# Variants of an antibody Fv against a DUF3363 domain-containing protein

The target is a DUF3363 domain-containing protein from Alphaproteobacteria.

Target sequence: MLKKLERQEVSKVADKLSEKLGKQYIPTATGDSINGTYTKPIELASGRYAIIEQSKEFNLVPWRSVLERSRNQLVTGKVGGSGISWQIGKRRGIGR

Starting Fv, numbered sequentially along its heavy (H:) and light (L:) chains: VH: QVQLQESGPGLVKPSQTLSLTCSFSGFSLTASYLAVGWIRQPSGKGLEWLAYISSEGETKYNPSLKSRLTISKDTSKNQVSLKITSVTAADTAVYFCARLKFYRPFYWGQGTLVTVSS VL: DIQMTQSTSSLSASVGDRVTITCRASQRIKGYLAWYQQKPGKAVKLLIYYASSLQSGVPSRFSGSGSGTDYTLTISSLQQEDFATYFCQQVLITPTTFGQGTKLEIK

Predicted structure:
């Protein structure tokens, strides 16, 4: 029940955010790679999420403190079964 | 409230051009994620998308029909038009227009039947 | 093009039943899946978008689930007004494509 309500909340927020940003929401699935700019966190009743933006799209993913050093910077992550593995140590010279 | 209404000729003879108009209200085609599109359904069959036009004027066509389709909009009249050239009996269907958000038809018209017959 | 297959063309069920309708994509569609309800003489109604998000005004007995290539629409306690034809649609790649439809009939 809580997971169903969490998915419903995230999807409703993503729909509203997609209108505000003018970008398409991309749900994440195991095996996906995420590449984009971590622009800001967002607080939901079900928890804190990170907004990861691309040029025409965005993801909403569970927030992690490791992301904060990369606010407004490019981040790369891989969605696994237990969460997202973020690659944080490679920021130099890529964000053009 | 969002509403869309199709208008068309009802009956069209083979080889002629079918012209359809979608008149809509409750929104303007201004936000970049909005589009209006056309979907058809032959009797007893599934739904087939035909074309859409975005608020910015970008058009997309079903590749199997692309050479016969033209979609256009008149933003000041809140109208979108579709033309299908060289119609045959295979073009007999109920034609729907719909408001799309990121290519999802969130609101549909009631549909208008077009019959292609001699 | 992505083909969408609804393997069951019709289902018979009674009021109060739990009903599940399935839809399979020919390749992964990343949850870009919508469900629609069609009744004769009425405008087609969007039920579910993003595979599991309930459209405003749709009763909570409707739910969607699935990922990758396999998706389901569930009606938890069937009502008289739920007898209709149900279509899925992928919206990841143009041309967007619909499943063939599943007609839900009174038993």
């Amino acid at each position: 029940m809580l997971k169903k309500l969490e998915r419903q909340e995230v999807s409703k927020v993503a729909d509203k955010l997609s209108e505000k940003l003018g970008k398409q929401y991309i749900p994440t699935a195991t095996g996906d790679s995420i590449n984009g700019t971590y622009t800001k966190p967002i607080e939901l009743a079900s928890g804190r999420y990170a907004i990861i933006e691309q040029s025409k799209e965005f993801n909403l993913v569970p927030w992690r403190s490791v992301l904060e050093r990369s606010r407004n910077q490019l981040v790369t992550g891989k969605v696994g079964g237990s969460g997202i593995s973020w690659q944080i140590g490679k920021r130099r010279g890529i964000g053009r | 409230q969002v509403q869309l209404q199709e208008s068309g000729p009802g009956l069209v003879k083979p080889s002629q051009t079918l012209s359809l108009t979608c008149s809509f209200s409750g929104f303007s085609l201004t936000a970049s994620y909005l589009a209006v599109g056309w979907i058809r359904q032959p009797s007893g069959k599934g739904l087939e998308w035909l074309a859409y036009i975005s608020s910015e004027g970008e058009t997309k066509y079903n590749p199997s029909l692309k050479s016969r389709l033209t979609i256009s909009k008149d933003t000041s009249k809140n109208q979108v038009s579709l033309k299908i050239t060289s119609v045959t009996a295979a073009d007999t269907a109920v034609y729907f227009c719909a408001r799309l958000k990121f290519y999802r038809p969130f609101y549909w018209g009631q549909g208008t039947l077009v019959t292609v017959s001699s | 093009d992505i083909q969408m297959t609804q393997s069951t063309s019709s289902l018979s069920a009674s009021v109060g039943d739990r009903v599940t309708i399935t839809c399979r994509a020919s390749q992964r569609i990343k949850g870009y899946l919508a469900w629609y309800q069609q009744k004769p003489g009425k405008a087609v109604k969007l039920l579910i978008y993003y595979a599991s998000s309930l459209q405003s005004g749709v009763p909570s007995r409707f739910s969607g689930s699935g990922s990758g290539t396999d998706y389901t629409l569930t009606i938890s306690s069937l009502q008289q007004e739920d007898f209709a034809t149900y279509f899925c649609q992928q919206v990841l790649i143009t041309p967007t494509t619909f499943g063939q439809g599943t007609k839900l009939e009174i038993k």

Every structure and binding effect described here is computed, not measured.

## 1. L:L54G

Replacing L:Leu54 in CDR-L2 with glycine lowers predicted affinity. The change removes a hydrophobic side chain and frees the backbone, but neither Fv can be placed reliably on the target, so contacts cannot explain the result. The starting design remains the template, meaning the best design so far, on which each variant is built and against which it is judged.

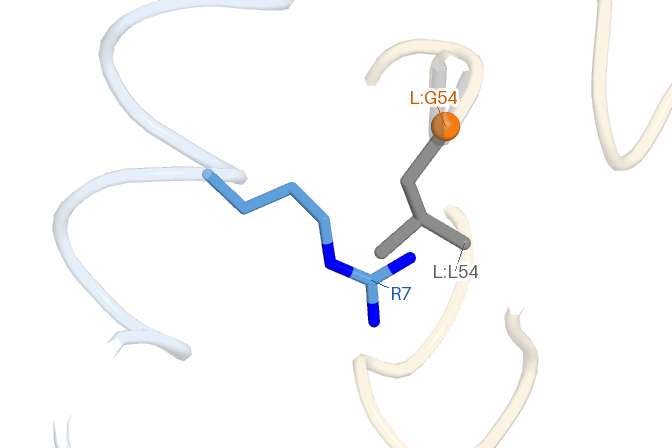
L:L54G near target Arg7, with the old binder laid onto the new pose, the old side chain gray, the new residue orange and the target blue. The close-ups each come from a single predicted structure, whose polar contacts are dashed; some don't hold up in repeat predictions, and the text doesn't count them.

## 2. H:F102N

Predicted affinity falls when H:Phe102 in CDR-H3 becomes asparagine. A small polar amide replaces an aromatic ring, though with the binding geometry uncertain on both sides of the change, no particular contact can be blamed. Phenylalanine stays.

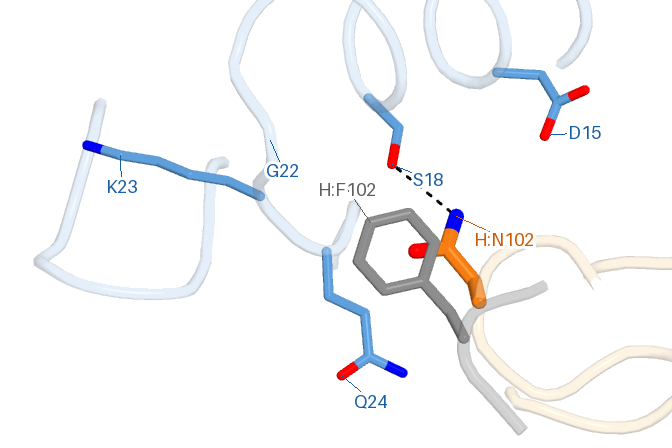
H:F102N with target Asp15, Ser18, Gly22, Lys23 and Gln24.

## 3. H:A31G

Changing H:Ala31 in CDR-H1 to glycine is predicted to destabilize the complex. Extra loop flexibility could be the cost, but there is no dependable pose against which to check that idea. The template keeps alanine.

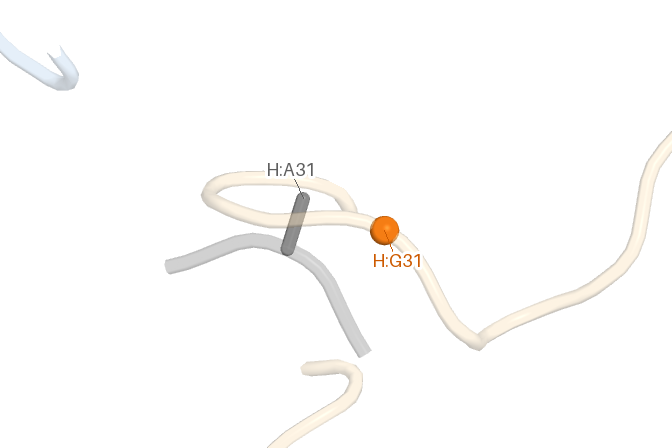
H:A31G, with no target residue close enough to be drawn.

## 4. H:Y33K and L:Q55W

With lysine replacing H:Tyr33 in CDR-H1 and tryptophan replacing L:Gln55 in CDR-L2, predicted affinity decreases. One site trades a ring for a positive charge, while the other gains a bulky ring. The docking remains uncertain and the effects cannot be separated. Both changes are dropped.

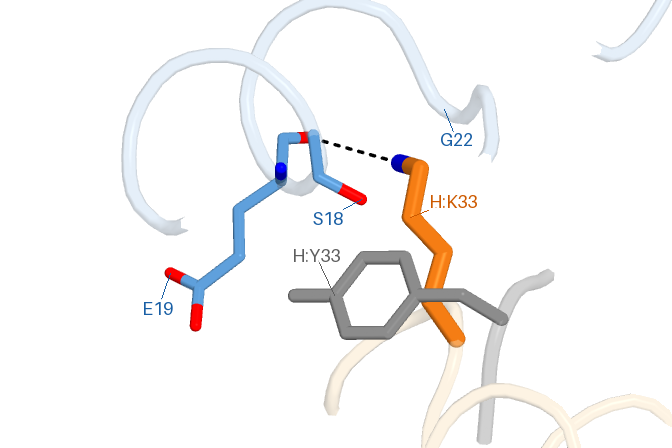
H:Y33K with target Ser18, Glu19 and Gly22.

## 5. L:Y49W

Tryptophan in place of the framework residue L:Tyr49 reduces predicted affinity. The side chain stays aromatic but grows and loses its hydroxyl. Without a trustworthy pose, it is unclear which difference matters. Tyrosine is retained.

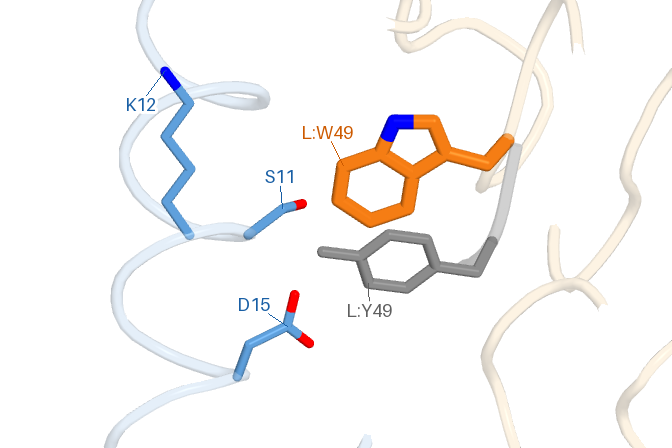
L:Y49W with target Ser11, Lys12 and Asp15.

## 6. H:F102M

H:Phe102 becomes methionine, and predicted affinity falls. Again no contacts can be assigned. Since both polar asparagine and nonpolar methionine rank below phenylalanine, this CDR-H3 position may prefer the size or flat shape of a ring. The template is unchanged.

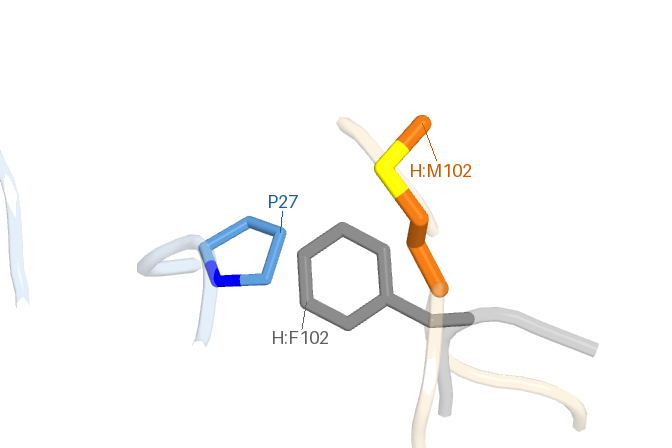
H:F102M near target Pro27, with the old binder laid onto the new pose.

## 7. L:S52Y

Predicted affinity rises when L:Ser52 in CDR-L2 becomes tyrosine. Where the serine design has no well-defined placement, this variant does, with L:Tyr52 lying against Arg7 on a target helix. An aromatic ring offers a broad face to arginine's long chain and flat charged tip, which plausibly helps anchor the Fv. This variant becomes the template.

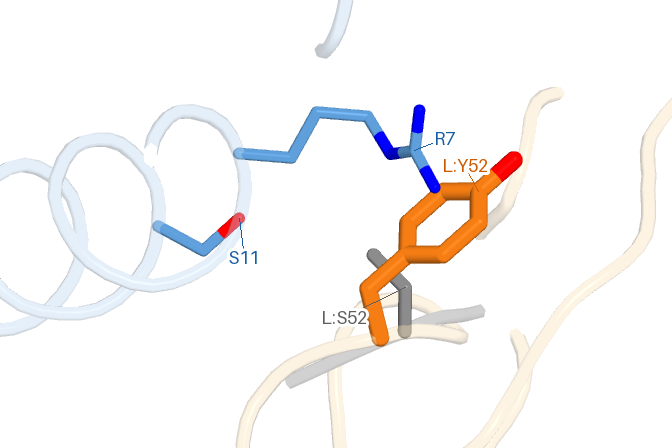
L:S52Y with target Arg7 and Ser11.

## 8. L:S53K

Lysine in place of the neighboring L:Ser53 makes predicted affinity fall sharply. The serine hydrogen-bonds to target Ser11, whereas the lysine variant no longer docks in a reliable way. Target Arg7 and Lys12 lie nearby, so a long, positive side chain probably meets both crowding and repulsion. The change is not kept.

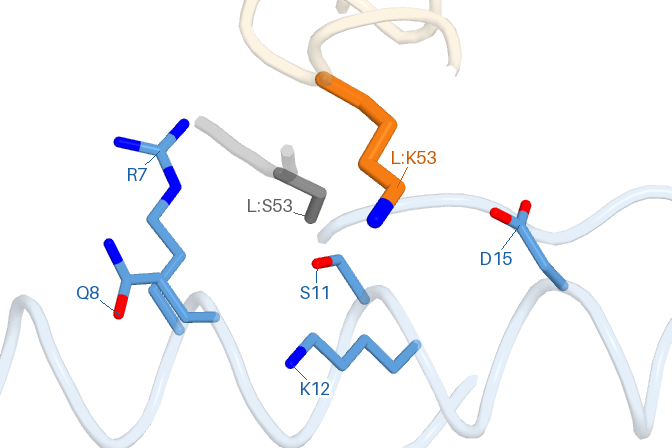
L:S53K with target Arg7, Gln8, Ser11, Lys12 and Asp15.

## 9. L:Y49D

Substituting aspartate for L:Tyr49 is predicted to destabilize the complex. The tyrosine rests against target Asp15, but the aspartate finds no lasting partner. The salt bridge from H:Arg104 to that same Asp15 also disappears, as does the packing of L:Tyr32 against target Pro27.

A short acidic side chain is likely a poor neighbor for another acid. Since tryptophan also fares worse, albeit in the starting design, the preference seems to be for tyrosine in particular, and it stays.

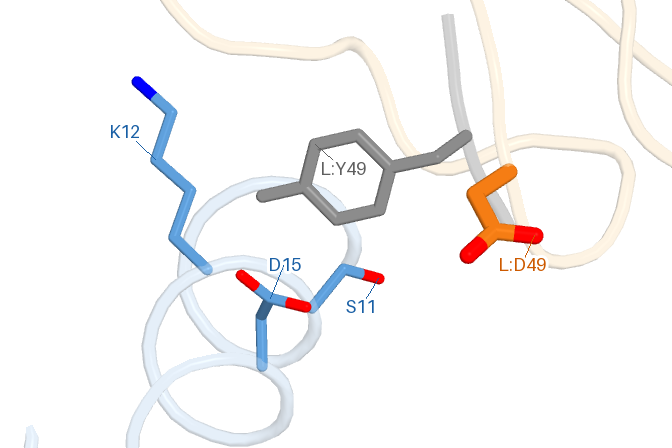
L:Y49D with target Ser11, Lys12 and Asp15.

## 10. H:S32G

When H:Ser32 in CDR-H1 becomes glycine, predicted affinity decreases steeply. The serine only grazes target Gly22, yet without it the placement of the whole Fv becomes uncertain. So light a contact does not explain so large an effect, and serine may instead help hold the loop in shape. It remains in the template.

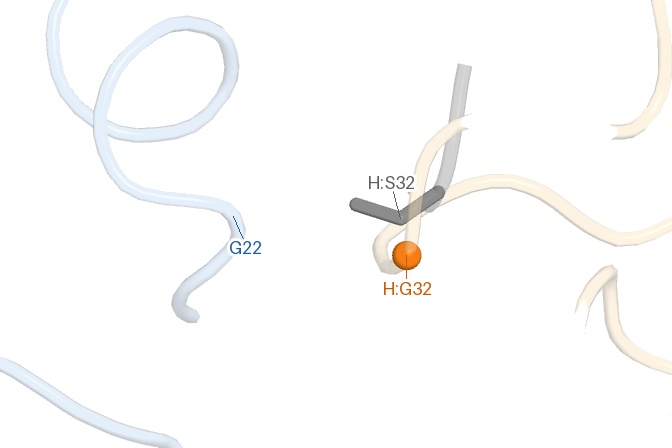
H:S32G with target Gly22.

## 11. L:S53A

Alanine in place of L:Ser53 increases predicted affinity. The hydrogen bond to target Ser11 gives way to light contact with Ser11 and Lys12, and the adjacent L:Tyr52 gains a hydrogen bond to target Arg7.

A hydroxyl must shed water to bond at an interface, so serine's bond may bring little net benefit. Taken with the lysine result, this suggests that being small and uncharged matters more here than hydrogen bonding. L:S53A joins L:S52Y in the template.

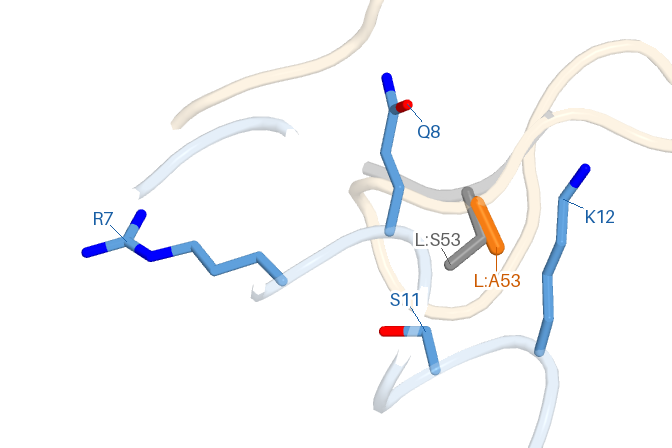
L:S53A with target Arg7, Gln8, Ser11 and Lys12.

## 12. L:Y50N

Changing L:Tyr50 in CDR-L2 to asparagine lowers predicted affinity. Tyrosine spans Ser11 and Asp15 on the target helix and Tyr25 on the following loop, while asparagine reaches only Tyr25. L:Tyr32 also loses its hydrogen bond to the target Tyr25 backbone and its contact with Pro27.

New interactions do appear: L:Arg28 forms a salt bridge with target Asp32, L:Tyr32 hydrogen-bonds to target Glu57, and L:Tyr52 meets target Pro27. Apparently they do not make up for a ring that bridges helix and loop. The template keeps L:Tyr50.

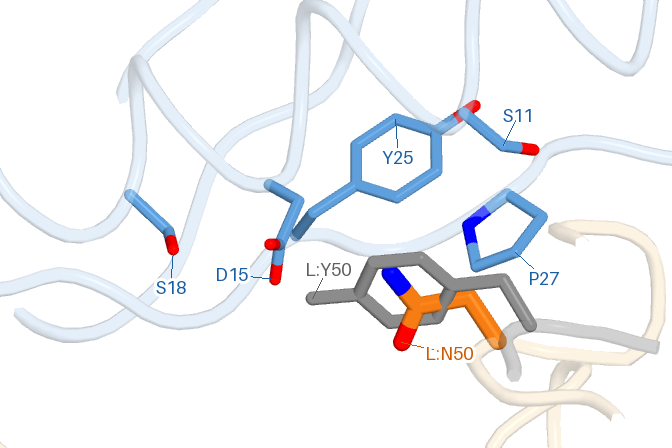
L:Y50N with target Ser11, Asp15, Ser18, Tyr25 and Pro27.

## 13. H:Y103L and L:L54G

Together, leucine for H:Tyr103 in CDR-H3 and glycine for L:Leu54 in CDR-L2 are predicted to stabilize the complex. Little happens at the sites themselves. H:Tyr103 brushes target Gln24 and the leucine has no consistent contact, while light-chain position 54 stays in marginal contact with target Lys12.

The larger shifts lie elsewhere. L:Tyr52 gains packing against target Lys4 and Gln8, and the framework residue L:Ser63 hydrogen-bonds to that lysine. In exchange, L:Tyr52 loses its hydrogen bond to target Arg7, and H:Phe102 loses its packing against target Gly22.

The Fv may be settling differently along the helix. L:L54G alone is unfavorable in the starting design, but neither change is tested singly on this template, so neither can take the credit. Both are carried forward.

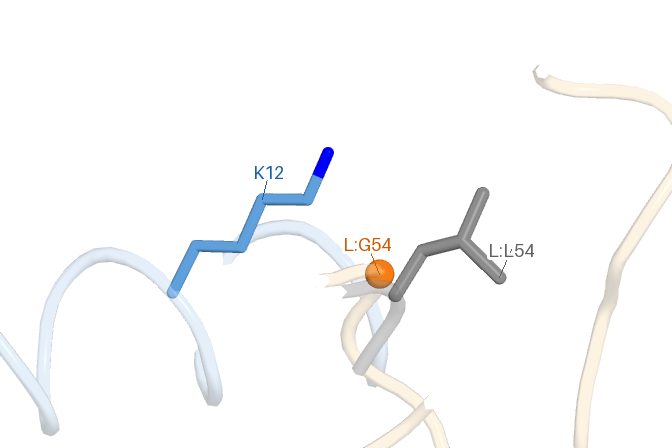
L:L54G with target Lys12.

## 14. H:Y33F

Predicted affinity is essentially unchanged when H:Tyr33 becomes phenylalanine. Either ring sits against target Glu19, which suggests that the ring supplies the contact and the hydroxyl adds little. The template retains tyrosine.

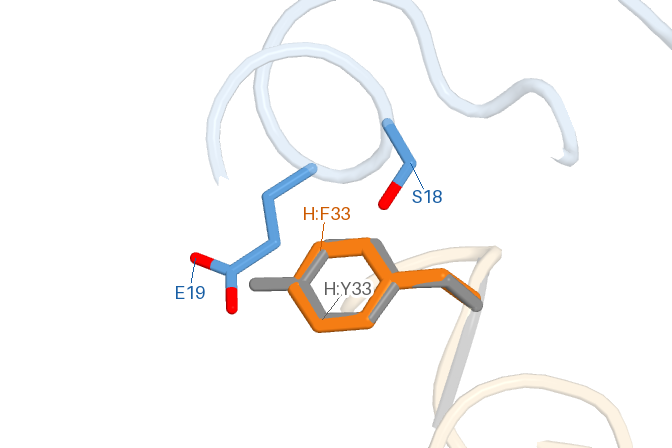
H:Y33F with target Ser18 and Glu19.

## 15. L:Y32V

With valine replacing L:Tyr32 in CDR-L1, predicted affinity rises. The tyrosine lies against target Gln24 and Pro27 and hydrogen-bonds to the backbone of target Tyr25. Valine keeps only the Pro27 contact, a natural match between nonpolar groups, and L:Tyr50 takes over the bond to the Tyr25 backbone.

L:Lys30 also gains a salt bridge with target Asp32, and H:Phe102 regains target Gly22, although packing is lost between L:Tyr50 and target Asp15 and between L:Ala53 and target Ser11. The smaller side chain may let its neighbors fit the target loop more closely. The change is kept.

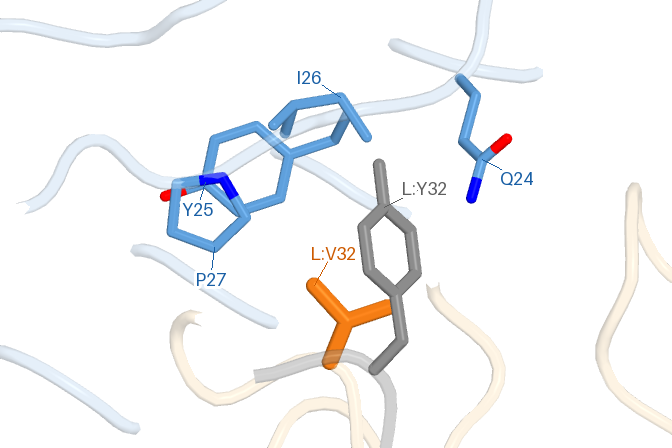
L:Y32V with target Gln24, Tyr25, Ile26 and Pro27.

## The resulting design and what the target favors

The best design overall is variant 15, which carries H:Y103L, L:Y32V, L:S52Y, L:S53A and L:L54G. Its predicted affinity is far above that of the starting Fv, and its modelled interface is well defined.

Its sequence: VH: QVQLQESGPGLVKPSQTLSLTCSFSGFSLTASYLAVGWIRQPSGKGLEWLAYISSEGETKYNPSLKSRLTISKDTSKNQVSLKITSVTAADTAVYFCARLKFLRPFYWGQGTLVTVSS VL: DIQMTQSTSSLSASVGDRVTITCRASQRIKGVLAWYQQKPGKAVKLLIYYAYAGQSGVPSRFSGSGSGTDYTLTISSLQQEDFATYFCQQVLITPTTFGQGTKLEIK

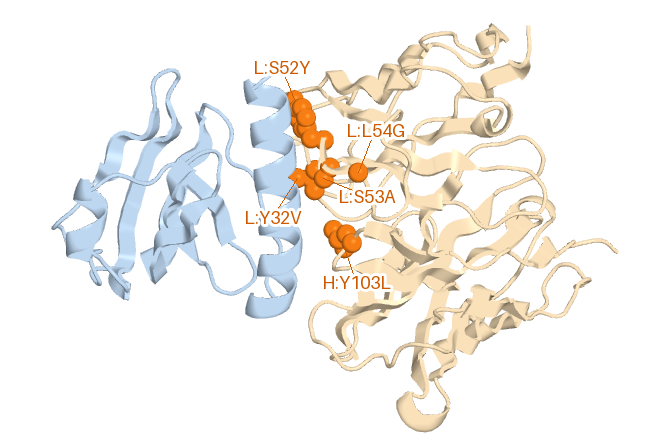
The whole final complex, with the target pale blue, the binder pale orange and the side chains that differ from the start as orange spheres.

Along the basic stretch of the target helix, the predictions favor an aromatic ring beside a small, uncharged residue. L:Tyr52 covers target Lys4, Arg7 and Gln8, L:Ala53 fits against target Lys12, and L:Ser63 adds a hydrogen bond to target Lys4.

Where the helix turns acidic, the favored design supplies positive charges and rings. H:Lys101 forms salt bridges with target Asp15 and Glu19, and H:Arg104 with Asp15, though neither binder position is varied here. L:Tyr49 lies against target Asp15, and either tyrosine or phenylalanine at heavy-chain position 33 suits target Glu19.

At the target loop, the predictions favor H:Phe102 reaching from Ser18 across Gly22, Lys23 and Gln24, L:Tyr50 linking Ser11 to Tyr25 and Pro27, and a compact L:Val32 against Pro27. Just beyond, L:Lys30 pairs with target Asp32.

The predictions argue against lysine at light-chain position 53, aspartate or tryptophan in place of L:Tyr49, removing the ring of L:Tyr50 or H:Phe102, and glycine in place of H:Ala31 or H:Ser32.